# Shaping an antibody around the helices of a Coat F protein

A phenylalanine stands out from a helix of the target, a Coat F domain-containing protein from Bacillaceae, and both chains of an antibody Fv gather around it. Every structure and binding effect here is computed, not measured.

Target: MHMDQKMKDLLSEASFYGLMAKRYEYVDPQKHMHFYQKHFQAAMKLEQHYMAMQGSHQSHHMMPREFPMY

Starting binder: VH: EVKLVESGGGLVKPGGSLKLSCAASGFSLDNVAMSWVRQTADKRLEWVASIYSEDFTDYSGSVKGRFTISRDIARNILYLQMSSLRSEDTAMYYCARINFYYAAIDHWGQGTLVTVSS VL: DVVVTQTPLSLPVSLGDQASISCRSSEVLFEYEGIYFLEWYLQKPGQSPKLLIYKASERFPGVPDRFSGSGSGTDFTLKISRVEAEDLGVYYCFDGLPGESKFGGGTKLEIK

Here is the predicted structure of the unmutated complex.
């Protein structure tokens, strides 16, 4: 699968917020939840962008294996 | 091509206010985090503020309550509203882009000079 | 508050020497699976700072392999295996973790 720059950026953002959520796990429940939600939002944007690219390119046969399952 | 161009610096009296701007091009501010970093005459660097999203901003203790970082996504401009300025705020102010992959500042502007002097 | 202390303040060298710069934090820095938010920047005279090392040990694209970062916990090191004239300037370490972001005081690398 070829990832465009926007997919790479969103994956990086999701990874960053995942680290921030991990930082506050068992330390600050509100911040943990906040960063988990930011992580999830970035992952959702990533999936939405991927689906839009599939519609625009007609028949993209590759399935993303690297997308986070959250 | 990534570019960051700061403006709005100048001479201001203690207790005054100043609003800095950073015009960004070559990328969208919506896809990155941004910081302001200042450099004093002795060449020390001091992180001032960062914005990761509209609901995730962070400030150094030395400016908290006096400075506000914000951005206009539509115009692709980062701002620093400075109030209650003190002589120790005198510095070159850099606009800085935080790339989420590196989790680090990957581009700096040229800086804009703020001088706070009575 | 995390305090980040950088030594030495001035590092005089001859071209071709090895150089070593220390960055120490007052508290153990956050780490997950080997990832730190610890960075090194070089500011050459008349220029803005530029990124050299991110995540404590990763070289930014275009940075020569004579630069290496290492360390963990509270102690981090930037090494230059053979100093060249283009390496002169002021080096800064930075704890870039949101909520505790802090620069070290800088190390001036200069010719003896």
């Amino acid at each position: 699968m070829h990832m465009d720059q926007k997919m790479k950026d969103l994956l990086s953002e999701a990874s960053f917020y995942g680290l921030m959520a991990k930082r506050y796990e068992y330390v600050d429940p509100q911040k943990h939840m906040h960063f988990y939600q930011k992580h999830f939002q970035a992952a959702m944007k990533l999936e939405q962008h991927y689906m839009a690219m599939q519609g625009s390119h007609q028949s993209h046969h590759m399935m993303p294996r690297e997308f986070p399952m959250y | 091509e990534v570019k960051l161009v700061e403006s709005g610096g100048g001479l201001v009296k203690p207790g005054g206010s100043l609003k800095l701007s950073c015009a960004a091009s070559g990328f969208s501010l919506d896809n990155v985090a941004m910081s302001w970093v200042r450099q004093t005459a002795d060449k020390r660097l001091e992180w001032v503020a960062s914005i990761y999203s509209e609901d995730f901003t962070d400030y150094s203790g030395s400016v908290k309550g006096r400075f506000t970082i914000s951005r206009d996504i539509a115009r692709n401009i980062l701002y620093l509203q400075m109030s209650s300025l003190r002589s120790e705020d005198t510095a070159m102010y850099y606009c800085a882009r935080i790339n989420f992959y590196y989790a680090a500042i990957d581009h700096w502007g040229q800086g804009t000079l703020v001088t706070v002097s009575s | 508050d995390v305090v980040v202390t950088q030594t030495p303040l001035s590092l005089p060298v001859s071209l071709g020497d090895q150089a070593s710069i220390s960055c120490r934090s007052s508290e153990v820095l956050f780490e997950y699976e080997g990832i730190y938010f610890l960075e090194w920047y070089l500011q050459k005279p008349g220029q803005s700072p530029k990124l050299l090392i991110y995540k404590a040990s990763e070289r930014f694209p275009g940075v020569p392999d004579r630069f290496s970062g290492s360390g963990s916990g509270t102690d981090f090191t930037l090494k230059i295996s053979r100093v060249e004239a283009e390496d002169l300037g002021v080096y800064y370490c930075f704890d870039g973790l949101p909520g505790e972001s802090k620069f070290g005081g800088g190390t001036k690398l200069e010719i003896k």

Numbering runs sequentially along each chain. Binder residues are marked VH or VL; unmarked residues, such as that phenylalanine, Phe16, are the target's. Each candidate is built on and compared with the reference, the best design so far.

## Around Phe16 and Leu19

Q: Does changing VH phenylalanine 100 to leucine strengthen the binder's hold on the target?

A: No, predicted binding stays roughly where it was. Leucine packs against Ser12, Glu13 and Phe16 just as the ring does, so this packing apparently needs no aromatic side chain.

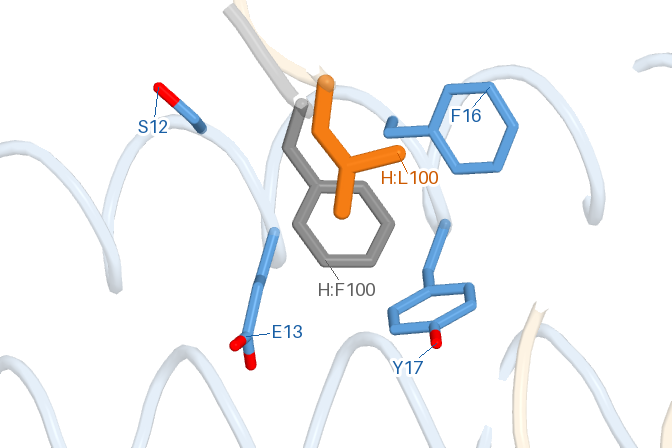
VH phenylalanine 100 to leucine beside Ser12, Glu13, Phe16 and Tyr17, with the old side chain gray, the new one orange and the target blue. Dashes in these pictures mark polar contacts in a single prediction; the text counts only contacts that most of the models share.

Q: Is VH phenylalanine 100 to tyrosine predicted to strengthen or weaken binding?

A: It is predicted to strengthen it, and this candidate becomes the reference. The ring keeps its packing and adds a hydrogen bond to Tyr17. The new hydroxyl probably helps by finding a polar partner beside the hydrophobic patch.

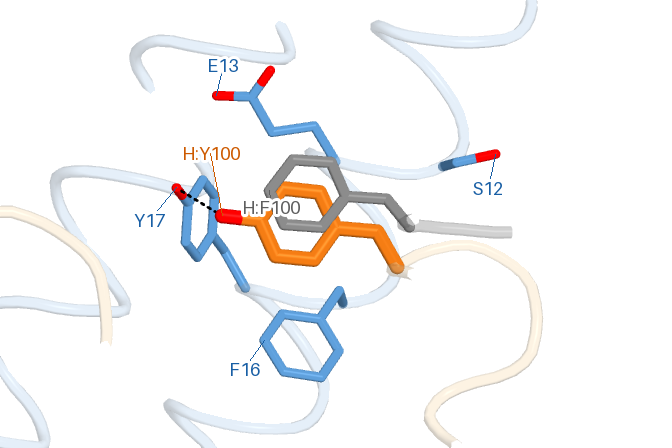
VH phenylalanine 100 to tyrosine, with Ser12, Glu13, Phe16 and Tyr17.

Q: Consider VL tyrosine 32 to aspartate. Does it raise, lower or preserve binding?

A: It preserves predicted binding, so the reference stands. Aspartate still lies against Leu19 and Lys22 and adds a salt bridge to the lysine. Exposed charge pairs compete with water, which may limit the benefit.

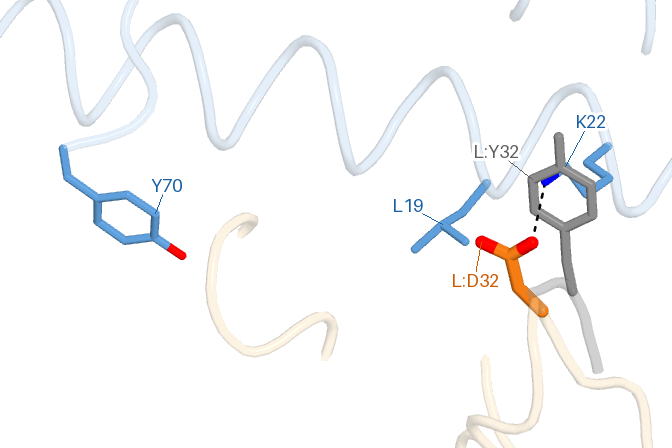
VL tyrosine 32 to aspartate, with Leu19 and Lys22.

Q: Is VH alanine 33 to proline deleterious to binding?

A: No, it is predicted to be advantageous, and it joins the reference. Alanine grazes Phe16, and proline only grazes Tyr17, but the binder shifts, bringing VH Tyr52 against Tyr17 and VH Phe56 against Phe35. Proline restricts the backbone, so the gain may come from loop shape.

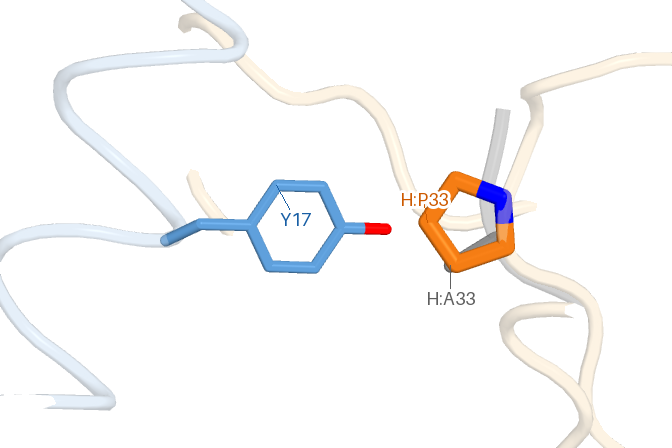
VH alanine 33 to proline near Tyr17, with the old binder laid onto the new pose.

## Lys31, Arg23 and their neighbors

Q: Suppose we change VH aspartate 58 to serine. Is it worth it?

A: Probably not; predicted binding falls sharply. Aspartate forms a salt bridge with Lys31, whereas the short, neutral serine makes no lasting contact. This charge pair seems to be an anchor.

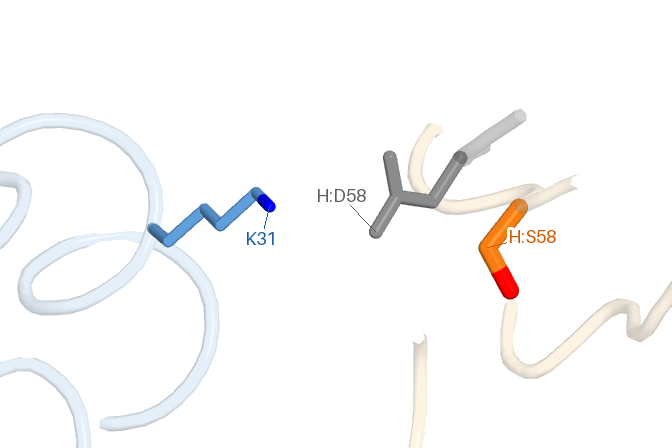
VH aspartate 58 to serine, with Lys31.

Q: Does VL glutamate 100 to asparagine tighten the hold?

A: No, predicted binding gets weaker. Glutamate pairs with Arg23 and both packs against and hydrogen-bonds to Tyr24, while asparagine merely brushes Arg23. In this reference, the lost contacts seem to go uncompensated.

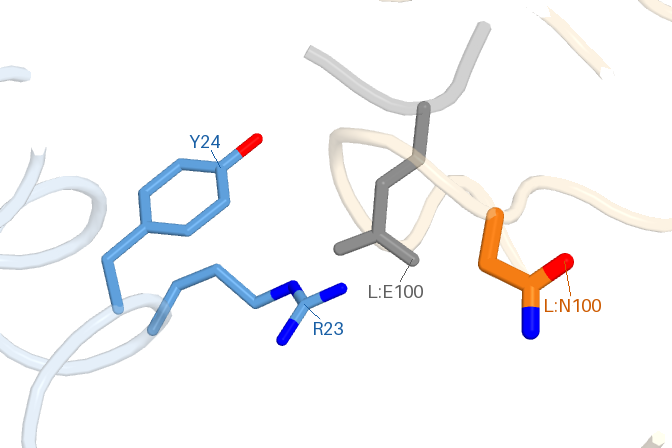
VL glutamate 100 to asparagine, with Arg23 and Tyr24.

Q: Is VL phenylalanine 37 to leucine predicted to strengthen or weaken binding?

A: Neither; predicted binding stays about the same. The ring covers Leu19 and Met20, and leucine keeps only Leu19. As the binder shifts, VH Tyr52 picks up Met20, perhaps making up the difference.

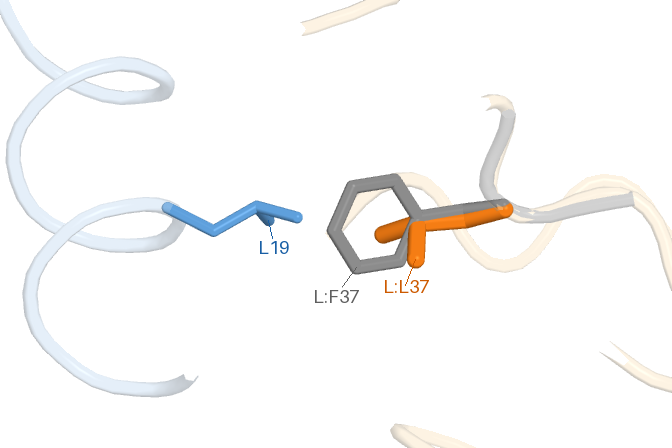
VL phenylalanine 37 to leucine near Leu19, with the old binder laid onto the new pose.

## Across both target helices

Q: Consider VH tyrosine 52 to arginine, VH phenylalanine 56 to tyrosine and VL phenylalanine 30 to arginine together. Do they raise, lower or preserve binding?

A: They lower predicted binding greatly, and the candidate cannot be placed reliably on the target. In the reference, VH Tyr52 packs against Tyr17 and Phe35, VH Phe56 against His34 and Phe35, and VL Phe30 against Arg23. Arginines may be repelled near Arg23 and Lys38, but no single substitution can be blamed.

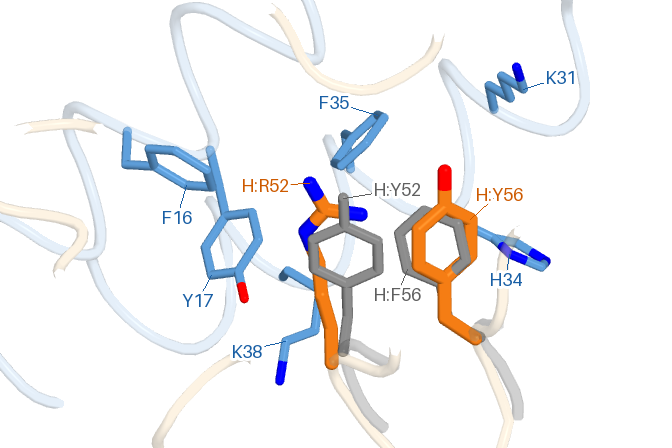
VH tyrosine 52 to arginine and phenylalanine 56 to tyrosine, laid onto the earlier pose, with Tyr17, His34, Phe35 and Lys38.

Q: Is combining VH aspartate 58 to asparagine, VH tyrosine 100 to lysine and VL glutamate 100 to glutamine deleterious?

A: Yes, it is predicted to be deleterious. The salt bridges to Lys31 and Arg23 vanish, although VH Asn58 hydrogen-bonds to Tyr24 and Lys31. VH Lys100 keeps the bond to Tyr17 but covers less of the helix. The pose also moves, and these effects cannot be separated.

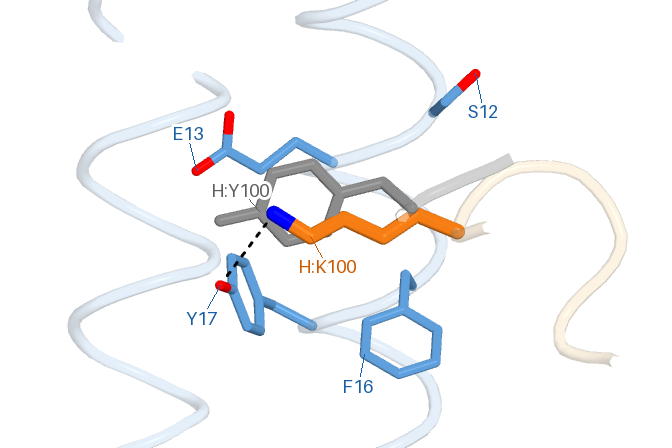
VH tyrosine 100 to lysine, with Ser12, Glu13, Phe16 and Tyr17.

Q: What about VH aspartate 55 to glutamate? Is it worth making?

A: Not for binding; no change is expected. Either acid only skims His34, so the extra length seems to find nothing useful.

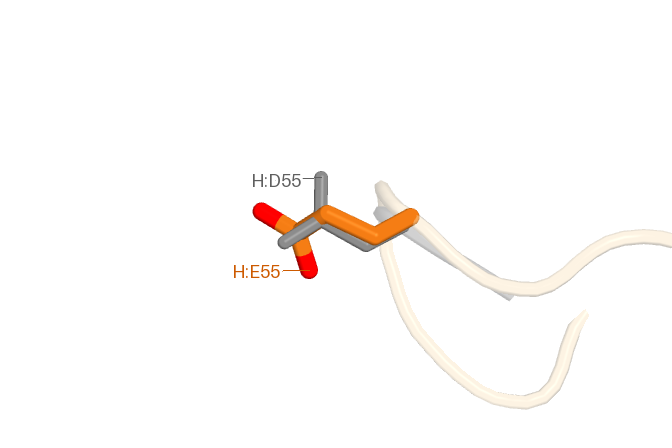
VH aspartate 55 to glutamate, with no target residue close enough to draw.

## The CDR3 loops and their surroundings

Q: Does VH alanine 103 to threonine strengthen binding?

A: No, predicted binding weakens. Both side chains touch Phe16, but with threonine the binder moves and VH Tyr52 loses Tyr17 and Lys38. A branched, polar group may fit poorly so close to the ring.

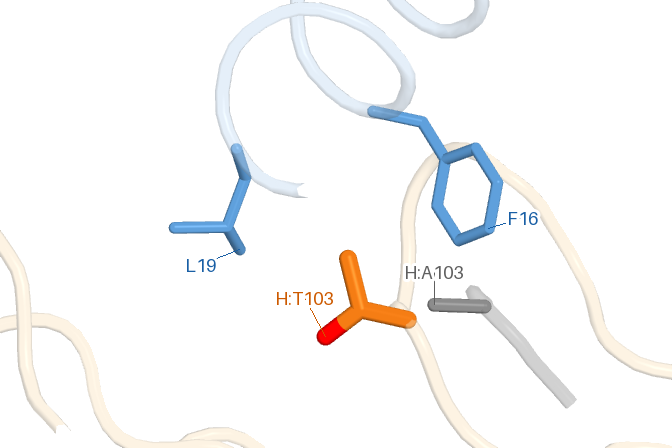
VH alanine 103 to threonine, with Phe16 and Leu19.

Q: Are VH tyrosine 101 to serine, VL phenylalanine 60 to alanine and VL glutamate 100 to lysine together predicted to strengthen or weaken binding?

A: They are predicted to strengthen it, and all enter the reference. VH Ser101 hydrogen-bonds to Ser12, which the tyrosine hardly reached. VL position 60 has no lasting contact either way, and VL Lys100 gives up the Arg23 salt bridge and the Tyr24 contacts. The binder resettles with VH Pro33 on Phe16 and VH Tyr52 on Met20. No substitution can be credited alone, but that salt bridge is evidently dispensable in this combination.

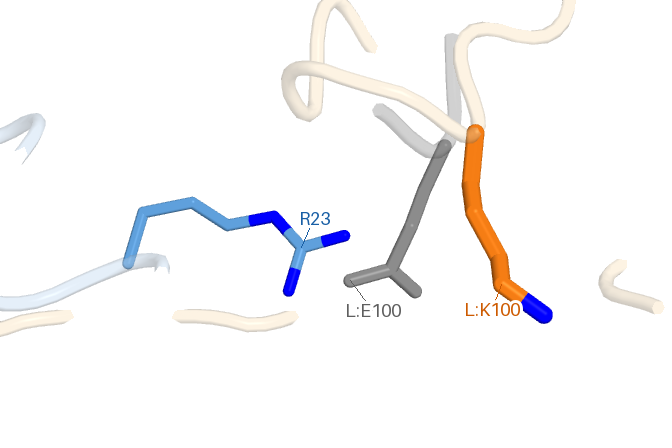
VL glutamate 100 to lysine near Arg23, with the old binder laid onto the new pose.

## Around Met20, Tyr24 and Phe35

Q: Consider VH tyrosine 52 to phenylalanine, VL phenylalanine 37 to tyrosine and VL glycine 99 to aspartate. Do they raise, lower or preserve binding?

A: Together they lower predicted binding. VH Phe52 keeps Phe35 and trades Met20 for Phe16 and Tyr17, VL Tyr37 settles against Leu19, and VL Asp99 engages Tyr24 and Lys31. Meanwhile, VH Ser53 loses its hydrogen bonds to His34, a possible cost.

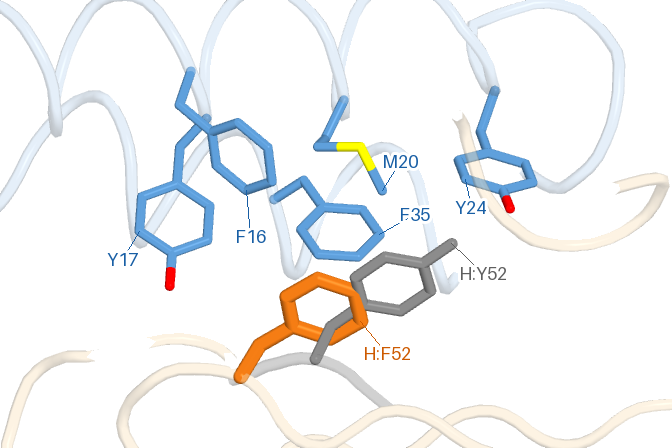
VH tyrosine 52 to phenylalanine, with Phe16, Tyr17, Met20, Tyr24 and Phe35.

Q: Is VL glycine 99 to aspartate deleterious on its own?

A: Yes, the prediction is unfavorable. Glycine scarcely meets Tyr24, whereas aspartate packs against it, adds a backbone hydrogen bond and pairs with Lys31. Yet VH Pro33 leaves Phe16 and VH Tyr52 leaves Met20. The loop may need glycine's flexibility, or the acid may compete with VH Asp58 for Lys31.

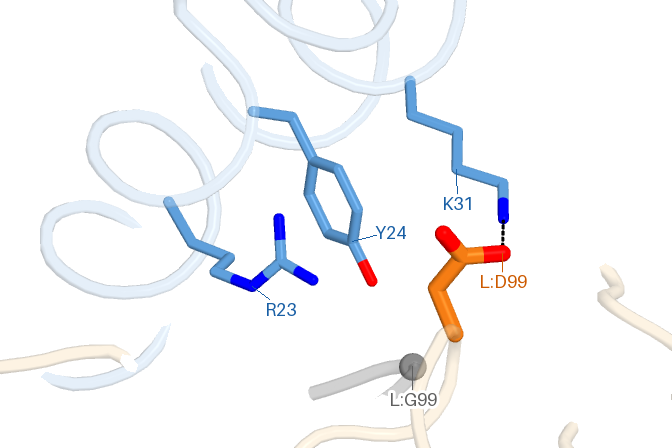
VL glycine 99 to aspartate, with Arg23, Tyr24 and Lys31.

Q: How about VH tyrosine 52 to phenylalanine, VH serine 101 to tyrosine and VL glycine 99 to aspartate? Are they worth combining?

A: Probably not; binding is predicted to fall. VH Phe52 adds Phe16 and Tyr17 to its packing and VL Asp99 engages Tyr24, but VH Tyr101 forfeits the hydrogen bond to Ser12. That bond's value remains unclear, since VL Asp99 is already unfavorable alone.

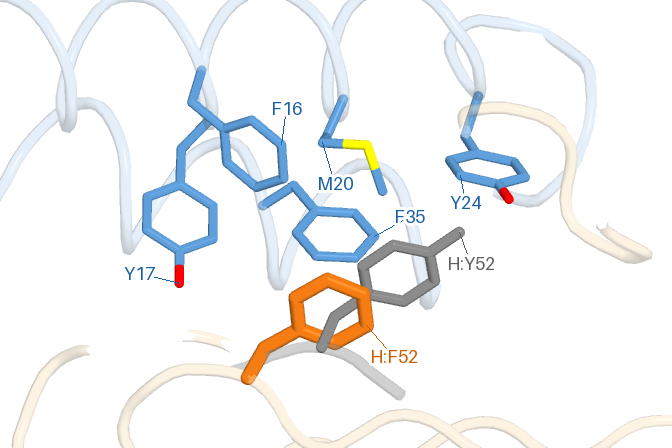
VH tyrosine 52 to phenylalanine, with Phe16, Tyr17, Met20, Tyr24 and Phe35.

Q: Does VH tyrosine 52 to phenylalanine alone strengthen the hold?

A: No, predicted binding gets weaker. The ring keeps Met20 and Phe35 and gains Phe16 and Tyr17, but the binder shifts, pulling VH Pro33 off Phe16 and breaking the bonds from VH Ser53 to His34. Those bonds disappear in every candidate carrying VH Phe52, so the hydroxyl may help position this loop.

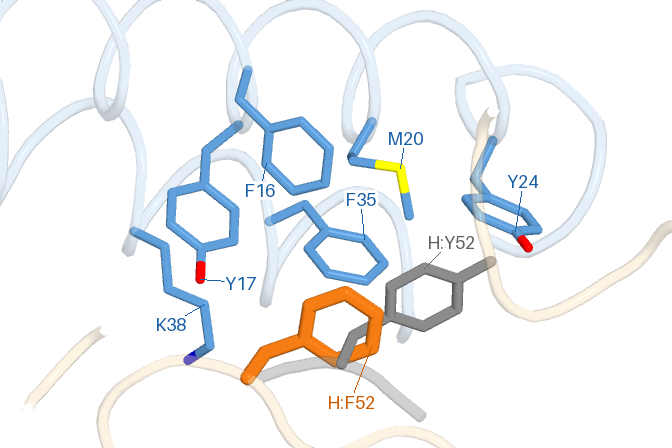
VH tyrosine 52 to phenylalanine, with Phe16, Tyr17, Met20, Phe35 and Lys38.

## The VL loop beside Leu19

Q: Is VL phenylalanine 37 to tyrosine by itself predicted to strengthen or weaken binding?

A: It is predicted to weaken it greatly. Tyrosine packs against Leu19, which phenylalanine now only brushes, but VH Ser53 and VH Glu54 lose contacts with His34. Since leucine is tolerated in an earlier reference, the hydroxyl's bulk or polarity may be the trouble. The contacts do not explain why the loss is milder in the earlier combination.

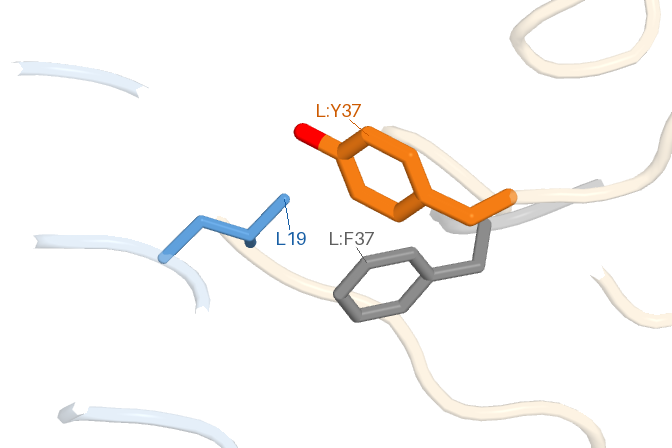
VL phenylalanine 37 to tyrosine, with Leu19.

Q: Consider VL tyrosine 36 to serine. Does it raise, lower or preserve binding?

A: It lowers predicted binding. Neither residue has a lasting target contact, so any effect is likely indirect. The ring may brace its loop, and without it VH Pro33 leaves Phe16 and VH Ser53 leaves Tyr17.

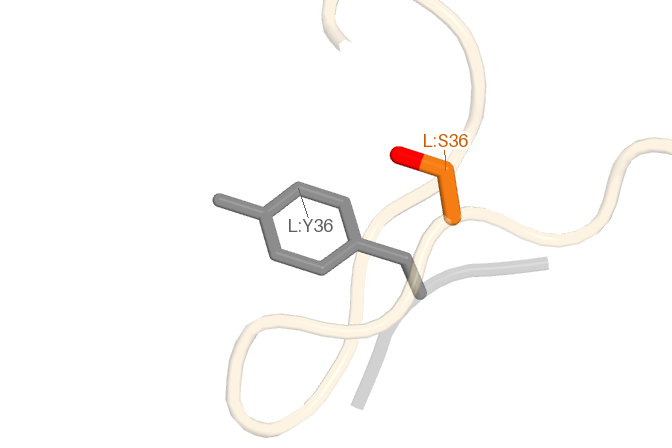
VL tyrosine 36 to serine, with no target residue close enough to draw.

## The whole interface

The best design carries VH Pro33, Tyr100 and Ser101 with VL Ala60 and Lys100. It is predicted to bind far better than the starting design, with a confidently modelled interface.

Final binder: VH: EVKLVESGGGLVKPGGSLKLSCAASGFSLDNVPMSWVRQTADKRLEWVASIYSEDFTDYSGSVKGRFTISRDIARNILYLQMSSLRSEDTAMYYCARINYSYAAIDHWGQGTLVTVSS VL: DVVVTQTPLSLPVSLGDQASISCRSSEVLFEYEGIYFLEWYLQKPGQSPKLLIYKASERAPGVPDRFSGSGSGTDFTLKISRVEAEDLGVYYCFDGLPGKSKFGGGTKLEIK

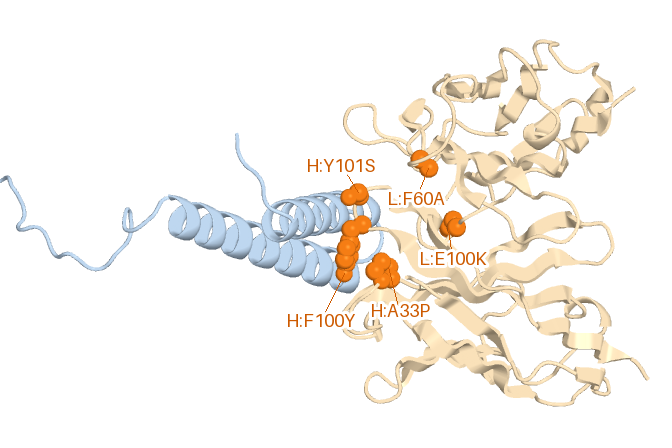
The final complex, with the target pale blue, the binder pale orange and side chains that differ from the start as orange spheres.

The predictions favor surrounding Phe16 with a tyrosine at VH 100 that also bonds to Tyr17, a rigid proline at VH 33 and a small alanine at VH 103. They favor aspartate at VH 58 for Lys31, and tyrosine at VH 52 against Met20 and Phe35, with VH Ser53 bonding to His34. VH Ser101, which bonds to Ser12, is supported only together with VL Ala60 and Lys100.

In VL, Phe30, Tyr32, Ile35, Leu97 and Pro98 cover the stretch from Leu19 to Tyr24, though position 32 also tolerates aspartate. The predictions favor keeping tyrosine at VL 36, a nonpolar side chain at VL 37 and glycine at VL 99. They argue against removing the charge at VH 58, adding a hydroxyl at VL 37 or enlarging VH 103, and against gaining local contacts at the expense of the fit around Phe16 and His34.